User: The target is the DnaA N-terminal domain-containing protein from Orientia tsutsugamushi: MRYELCIATILNSYKLYHLMNQNKLLIAQRSIKKVVQQQISDEDYLSELSKELGSNSILFKVRKYILQHYKYEQVIDKIWFSELENVNEDNVNKKIFIKALTSFEDSYIKSNYKPILEHAFEAQGFSFELVKFIAS

The starting design is a 67-residue minibinder: DKKAEKIMELIEDNEGAFKKLNQLYAALEQADDSDKDAKKIYEDEIDKILDRIEKNQEEIIEILKND

Structure prediction before any mutation:
């Protein structure tokens, strides 16, 4: 029997219940302003991204395109696109293979962001494929 | 056992969802109250992720009831 699995299920349910209640409370009671995370200009953000990925990186060009042509902010890029990894480039067939960090990210991106990624890759002359996450 | 594997899959999915919710809640707390478009985006994503977590939780409970 897997007592650890049952315990993890109970703990996960408790965490989810608190998050659901906190979300509804936060939406209703947004009166506390918090200092902190500095917002930088899109130019500075893209400059830092270019240094990190390389200005010729297809992922840099795709993420730049999305930031410039869609209403999504730096936060959306950081949450959903920043953990994508280029794992293979097929330059003969103009196809880029990318991998999400987690199975949740893979599934969520496929359901919610696939057309946007397809359009952004096509603008760079490529198609893409999200490869399955394989645990080692 | 297939039931145990499915439950672990749902738990792992919820753990990934939980991490993204934490990021979205932080973004919502930082967002300027006057920037209603940004807040709407974060709130809509939070709602989608919560719906998925609720469905995962219901499925875990259903599997455990049929044990």
């Amino acid at each position: 029997m897997r007592y650890e699995l049952c315990i993890a299920t109970i703990l996960n349910s408790y965490k989810l219940y608190h998050l659901m209640n906190q979300n509804k409370l936060l939406i209703a009671q947004r009166s506390i302003k918090k200092v902190v995370q500095q917002q930088i200009s899109d130019e500075d953000y893209l400059s830092e991204l270019s240094k990190e990925l390389g200005s010729n990186s297809i992922l840099f060009k795709v993420r730049k395109y999305i930031l410039q042509h869609y209403k999504y902010e730096q936060v959306i890029d950081k949450i959903w696109f920043s953990e994508l990894e280029n794992v293979n480039e097929d330059n003969v067939n103009k196809k880029i293979f990318i991998k999400a960090l987690t199975s949740f990210e893979d599934s969520y991106i496929k359901s919610n962001y696939k057309p946007i990624l397809e359009h952004a890759f096509e603008a760079q002359g490529f198609s893409f494929e999200l490869v399955k996450f394989i645990a080692s | 056992d297939k039931k145990a594997e499915k439950i672990m899959e749902l738990i792992e999915d919820n753990e990934g969802a939980f991490k993204k919710l934490n990021q979205l809640y932080a973004a919502l707390e930082q967002a300027d109250d006057s920037d209603k478009d940004a807040k709407k985006i974060y709130e809509d994503e939070i709602d989608k992720i919560l719906d998925r977590i609720e469905k995962n939780q219901e499925e875990i409970i259903e599997i455990l009831k049929n044990d």

Where do they meet?

Advisor: The binder's two helices cover a hydrophobic target patch of I76, I79, W80, F104 and Y108, bordered by acidic E73, E83 and E105. All structures and outcomes here come from computation rather than measurement.

User: Binder I11 touches target A8. Binder K20 lies against target W80 and F104, hydrogen-bonds to I79's backbone and forms salt bridges with E83 and E105. Is I11V with K20I an improvement or a regression?

Advisor: Neither; predicted binding is on par, so the start remains the running best. V11 has no steady contact, while I20 keeps the packing without the polar bonds. Binder K19 now pairs with target E105, perhaps compensating.

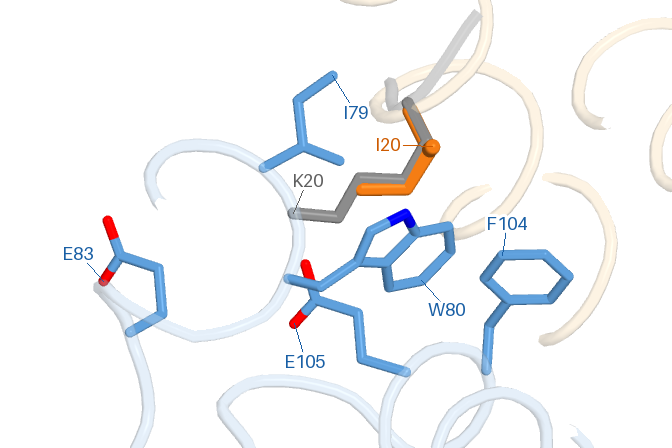
K20I beside target I79, W80, E83, F104 and E105, with the old side chain gray, the new orange and target residues blue. Throughout, dashed lines are the polar contacts of just the one model drawn; only those that persist from model to model count as bonds in the text.

User: Binder R52 touches target F104 and hydrogen-bonds to S107, while binder L64 grazes T9. Do R52H and L64I favour or disfavour complex formation?

Advisor: They are predicted to favour it, and this variant becomes the running best. H52 retains target F104, I64 meets C6 and T9, and binder D13 gains hydrogen bonds to target S103 and F104's backbone. These may outweigh the lost S107 bond, though neither edit is isolated.

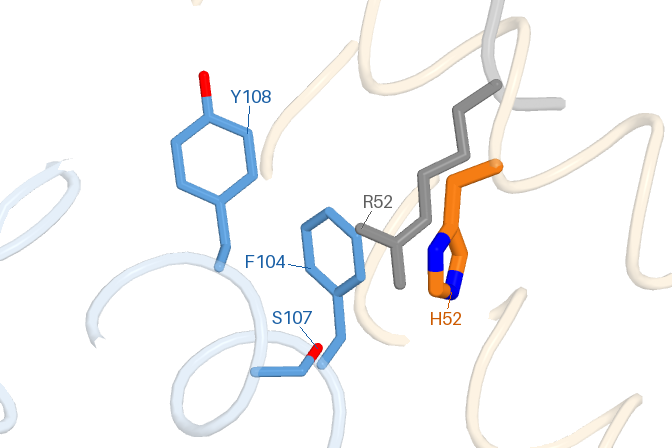
R52H beside target F104, S107 and Y108.

User: Binder E29 has no steady contact, and L50 brushes target L16 and M20. Characterise the effect of E29W with L50G.

Advisor: Neutral: modelled binding is about unaltered. W29 reaches target I27, but G50 has no lasting partner and packing on target N12, L16 and L19 disappears, possibly cancelling the gain.

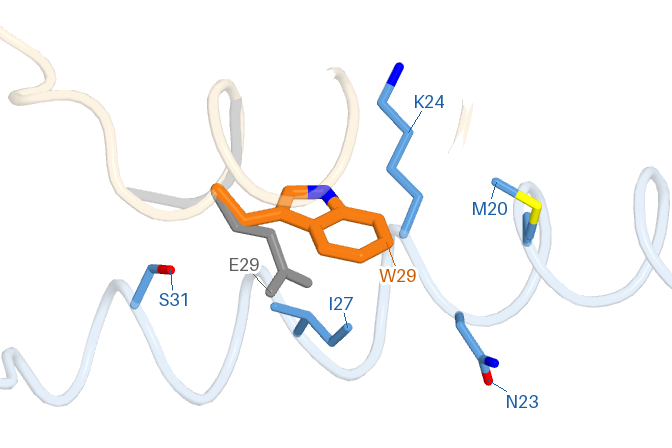
E29W near target N23, K24 and I27, with the old binder overlaid on the new pose.

User: Binder L24 rests on target I79. Is L24M, with E29D at that free position, better, worse or the same?

Advisor: About the same, by prediction. M24 keeps target I79 and D29 meets R30. Flexible, hydrophobic methionine seems an adequate substitute for leucine.

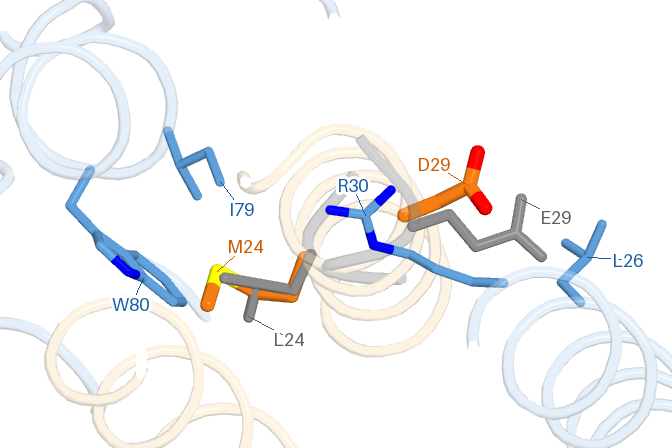
E29D and L24M with target L26, R30, I79 and W80, poses overlaid.

User: Binder A27 skims target V75, and E29 remains free. Are A27L and E29S an improvement or a regression?

Advisor: A large predicted regression. L27 only grazes target I79, and S29 only L26 and R30. The pose shifts, and binder D13 loses its bond to target S103. Leucine's added bulk may displace the helix.

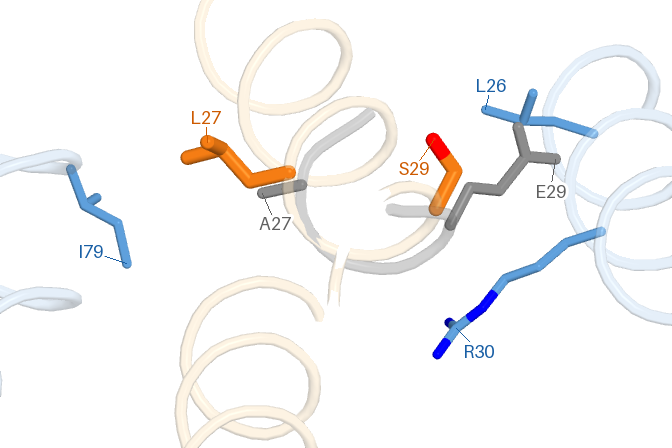
E29S and A27L with target L26, R30 and I79, poses overlaid.

User: Is the complex favoured or disfavoured when K20F and E29Q replace the binder's salt-bridging lysine and free glutamate?

Advisor: Strongly disfavoured in the model. Q29 bonds to target R30's backbone. F20 keeps the packing but loses the polar bonds, and binder E45 loses its bond to target Y108. Since the isoleucine variant is tolerated, ring bulk may matter beyond the lost charge.

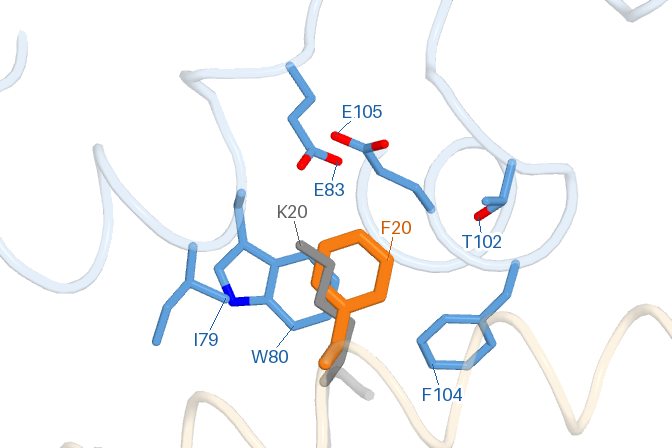
K20F among target I79, W80, E83, F104 and E105.

User: Binder D13 hydrogen-bonds to target S103 and F104, while binder D35 sits near like-charged E73. What is the effect of D13S with D35E?

Advisor: Very unfavourable: predicted binding suffers greatly. S13 merely brushes those partners, E35 grazes target Q39, and binder Y42 loses its bond to target E73. Serine is probably too short to replace aspartate here.

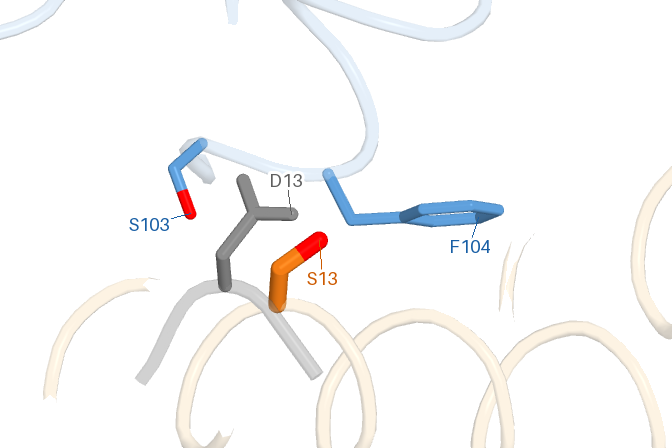
D13S beside target S103 and F104.

User: Binder A17 touches target F104, and binder I49 nestles among W80, F104 and Y108. Is A17L with I49G better, worse or the same?

Advisor: Far worse, with no reliable pose predicted and so no contacts to read. Glycine plausibly empties the aromatic pocket while leucine crowds target F104.

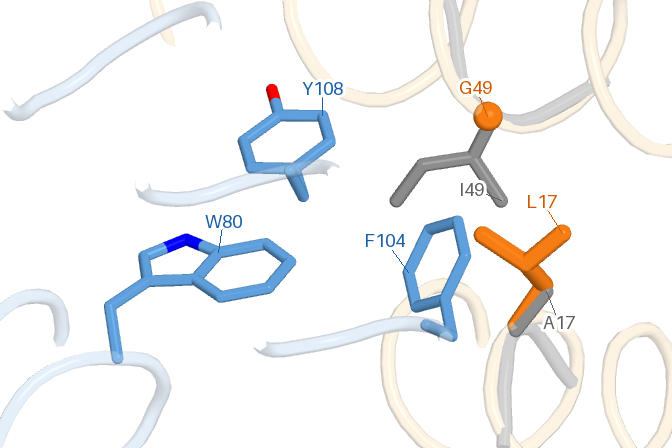
I49G and A17L laid onto the earlier pose, beside target W80, F104 and Y108.

User: L24Q and I49L change the binder's contacts with target I79 and that aromatic pocket. Improvement or regression?

Advisor: A severe computed regression, again without a dependable pose. Glutamine may be too polar for this patch, and leucine's different branching may fit poorly; either could be responsible.

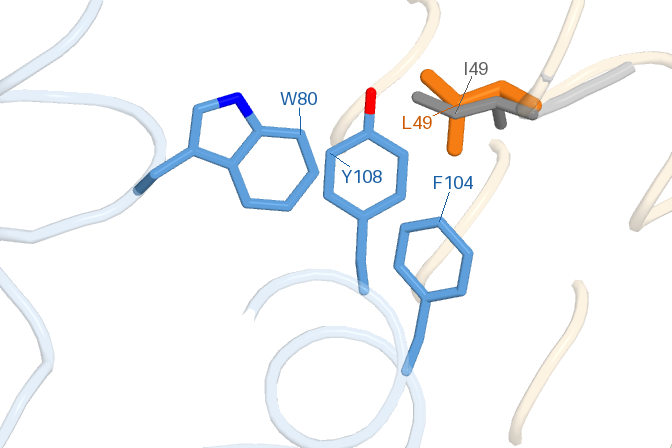
I49L laid onto the earlier pose, beside target W80, F104 and Y108.

User: Binder K19 forms a salt bridge with target E83, and binder K36 has no steady partner. Do K19I and K36V favour or disfavour the complex?

Advisor: They favour it in the prediction, and join R52H and L64I in the running best. I19 only skims target S31, and V36 stays free. The pose shifts: binder Q23 engages target S31 and V35, while contacts with target L5, A8 and N12 go. The benefit may come from this repositioning.

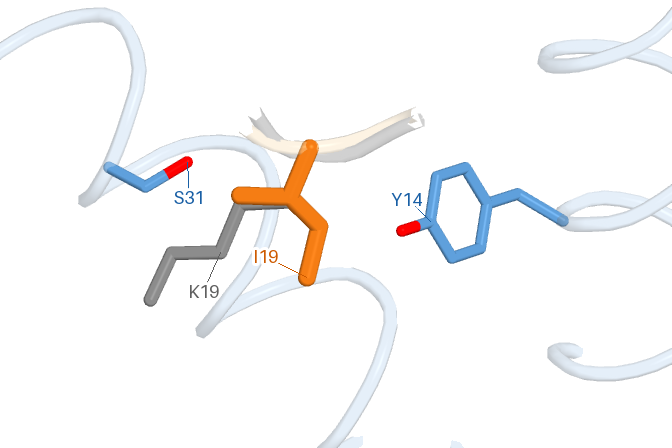
K19I near target Y14 and S31, poses overlaid.

User: Binder Y25 and Q57 now lack steady contacts. Characterise Y25K with Q57I.

Advisor: Neutral: expected binding holds level. K25 stays free, I57 grazes target L11, and binder E15 pairs with target K24. Both edited positions appear peripheral in this pose.

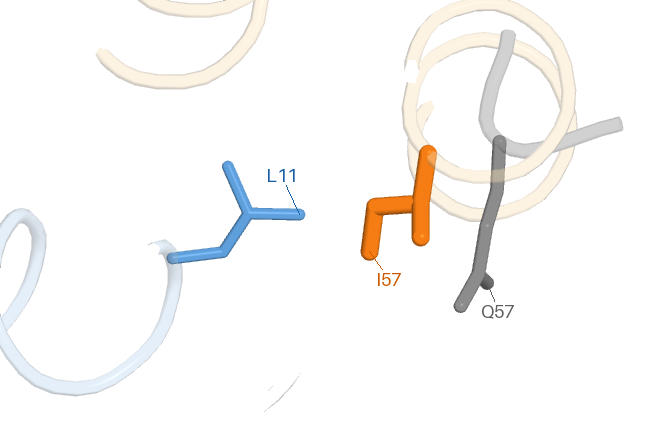
Q57I beside target L11.

User: Binder K20 still bonds to target I79, E83 and E105, and binder A38 brushes E73. How does K20R with A38L compare with the running best?

Advisor: It is predicted to be far worse. L38 presses against target E73. R20 keeps both salt bridges but loses the bond to target I79's backbone, suggesting that charge alone does not ensure a fit, though L38 may share the blame.

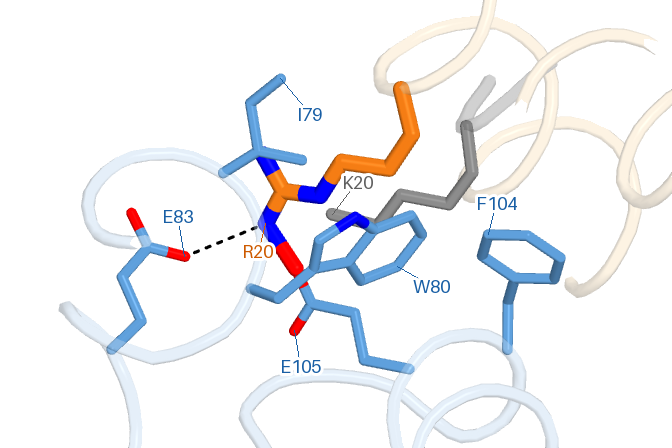
K20R among target I79, W80, E83, F104 and E105.

User: D13N and I49M alter the binder's bonding partner for target S103 and F104, and its pocket-filling isoleucine. Improvement or regression?

Advisor: A large regression in modelled binding. N13 keeps the bond to target S103 but loses the one to F104's backbone, while M49 touches the same aromatics. Asparagine's weaker hydrogen-bond acceptance or methionine's different shape could explain it.

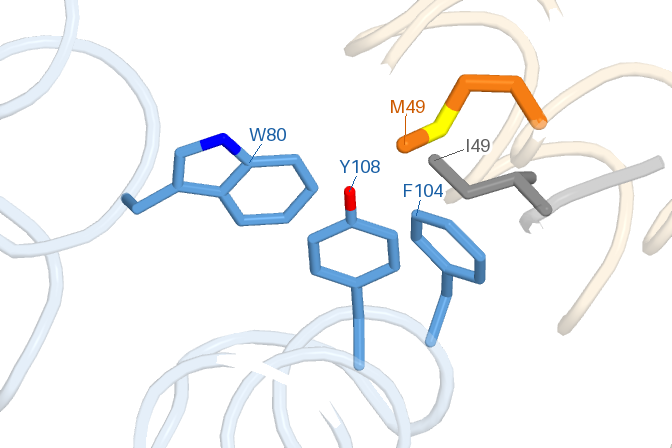
I49M against target W80, F104 and Y108.

User: Binder L24 touches target I79, and binder E45 hydrogen-bonds to W80, Y108 and Y113. Do L24F and E45K favour or disfavour binding?

Advisor: They are computed to disfavour it heavily. F24 adds target W80, but K45 bonds only to Y108, and the shifted pose breaks binder K20's salt bridge with target E105. Lysine cannot accept hydrogen bonds as glutamate does, which likely undoes the network.

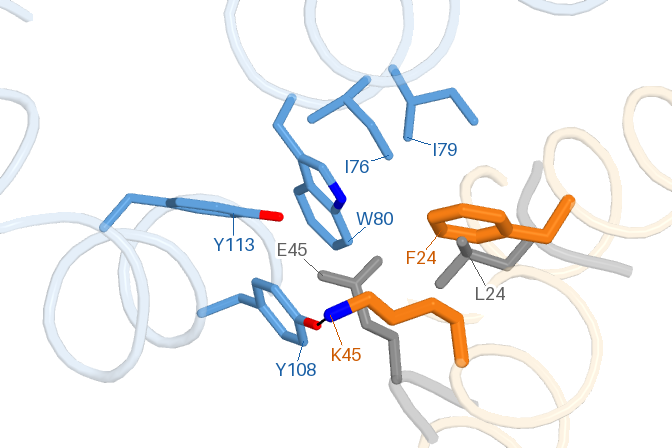
E45K and L24F with target I79, W80, Y108 and Y113.

User: Binder E15 grazes target K24, and binder F18 has no stable contact. What is the effect of E15Q with F18M?

Advisor: Neutral for predicted binding. Q15 is free and M18 reaches target I10, while binder Q23 loses its bond to target S31, perhaps an even trade.

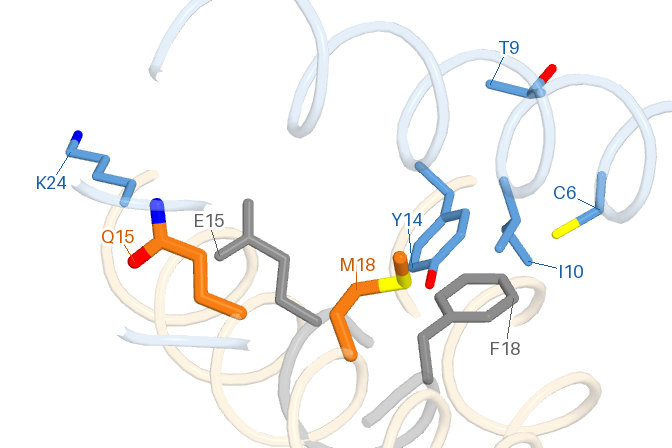
F18M and E15Q near target I10, Y14 and K24.

User: Binder N22 leans on target I32. Is N22Q better, worse or the same alongside E15K, which reverses the charge near target K24?

Advisor: The same, as modelled. Neither new residue holds a contact, the pose shifts, and binder Q23 again loses its bond to target S31. This edge seems forgiving.

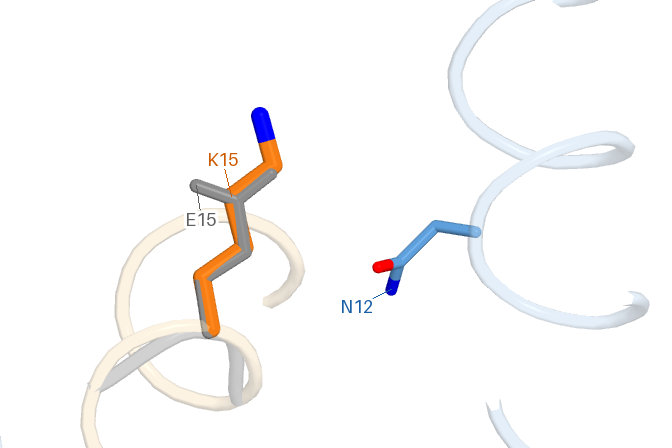
E15K near target N12, poses overlaid.

User: L24W and Y25V replace the binder's leucine on target I79 and its unengaged neighbour. Improvement or regression?

Advisor: A predicted regression. W24 spreads over target V75, I76, I79 and W80, and V25 meets I7, but binder Y42 loses target I76. The large ring may win contacts at the expense of existing packing.

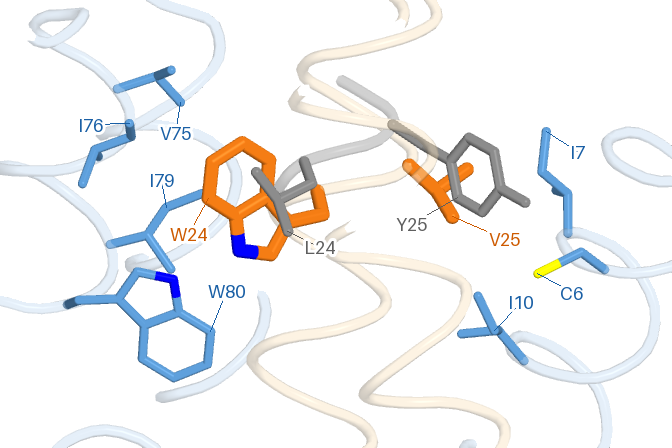
L24W and Y25V with target I7, V75, I76, I79 and W80.

User: Binder A17 sits against target F104, and binder A38 just reaches E73. Is the complex favoured or disfavoured by A17K with A38H?

Advisor: Sharply disfavoured, by prediction. K17 still touches target F104, and H38 meets E73 and bonds to K71's backbone. However, the pose moves and binder D13 loses its hold on target S103 and F104. Larger residues may lever the binder out of place.

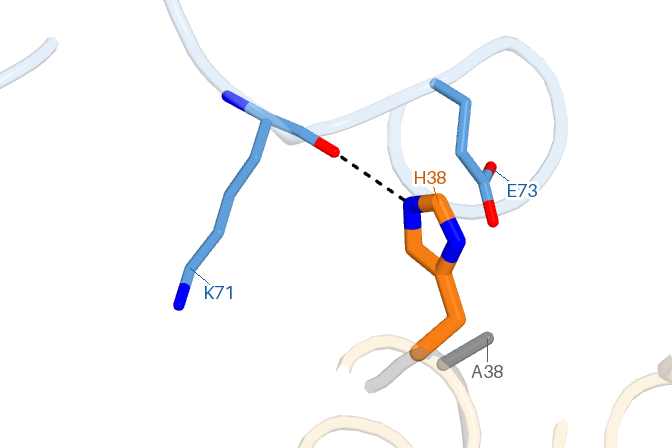
A38H beside target K71 and E73.

User: Binder K20 and H52 both touch target F104, with the lysine also making its polar bonds. Characterise K20Y with H52Y.

Advisor: Very unfavourable for computed binding. Both tyrosines touch target F104, and Y20 hydrogen-bonds to T102 and E105, but the salt bridges vanish and binder D13 loses target F104. Crowding around that ring is a plausible cause.

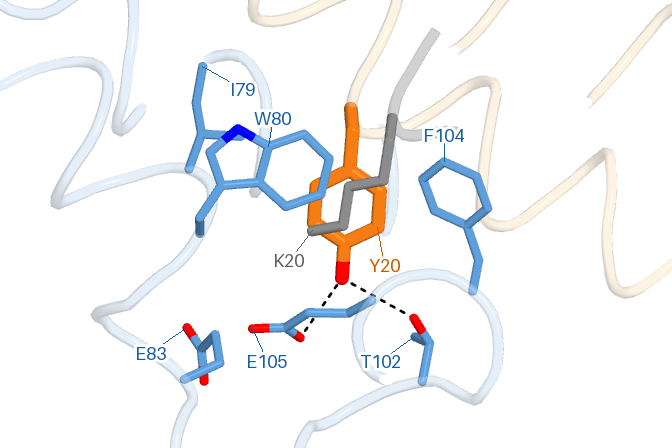
K20Y among target W80, E83, T102, F104 and E105.

User: Which design is best overall?

Advisor: The one carrying K19I, K36V, R52H and L64I, which has a confidently modelled interface and is predicted to bind far better than the start: DKKAEKIMELIEDNEGAFIKLNQLYAALEQADDSDVDAKKIYEDEIDKILDHIEKNQEEIIEIIKND

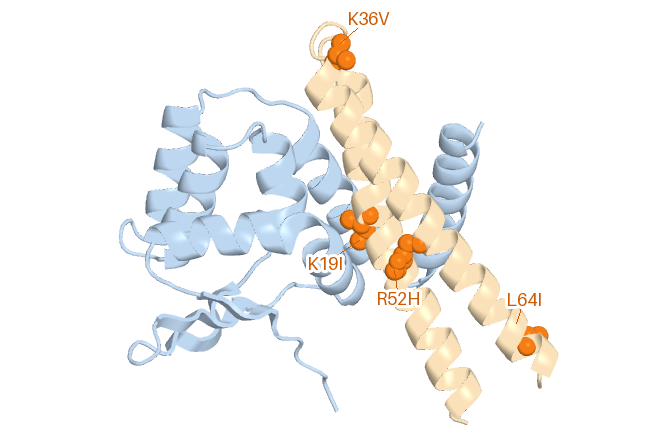
The final complex, with the target pale blue, the binder pale orange and side chains that differ from the start as orange spheres.

User: What does this target want from a binder?

Advisor: The predictions favour closely fitting, modest side chains on its hydrophobic patch: binder I49 among target W80, F104 and Y108, binder A17 and H52 against F104, and leucine or methionine at binder position 24 against I79. Binder I41 and Y42 cover target I76.

Around these, they favour precise polar partners: binder D13 for target S103 and F104's backbone, binder E45 for W80, Y108 and Y113, and binder K20 for E83 and E105, although one variant tolerates isoleucine there.

Because the edits come in pairs, individual blame is uncertain. Still, the predictions argue against rings or arginine at binder position 20, rings or glutamine at 24, enlarging the alanines at 17, 27 and 38, and replacing D13, E45 or I49.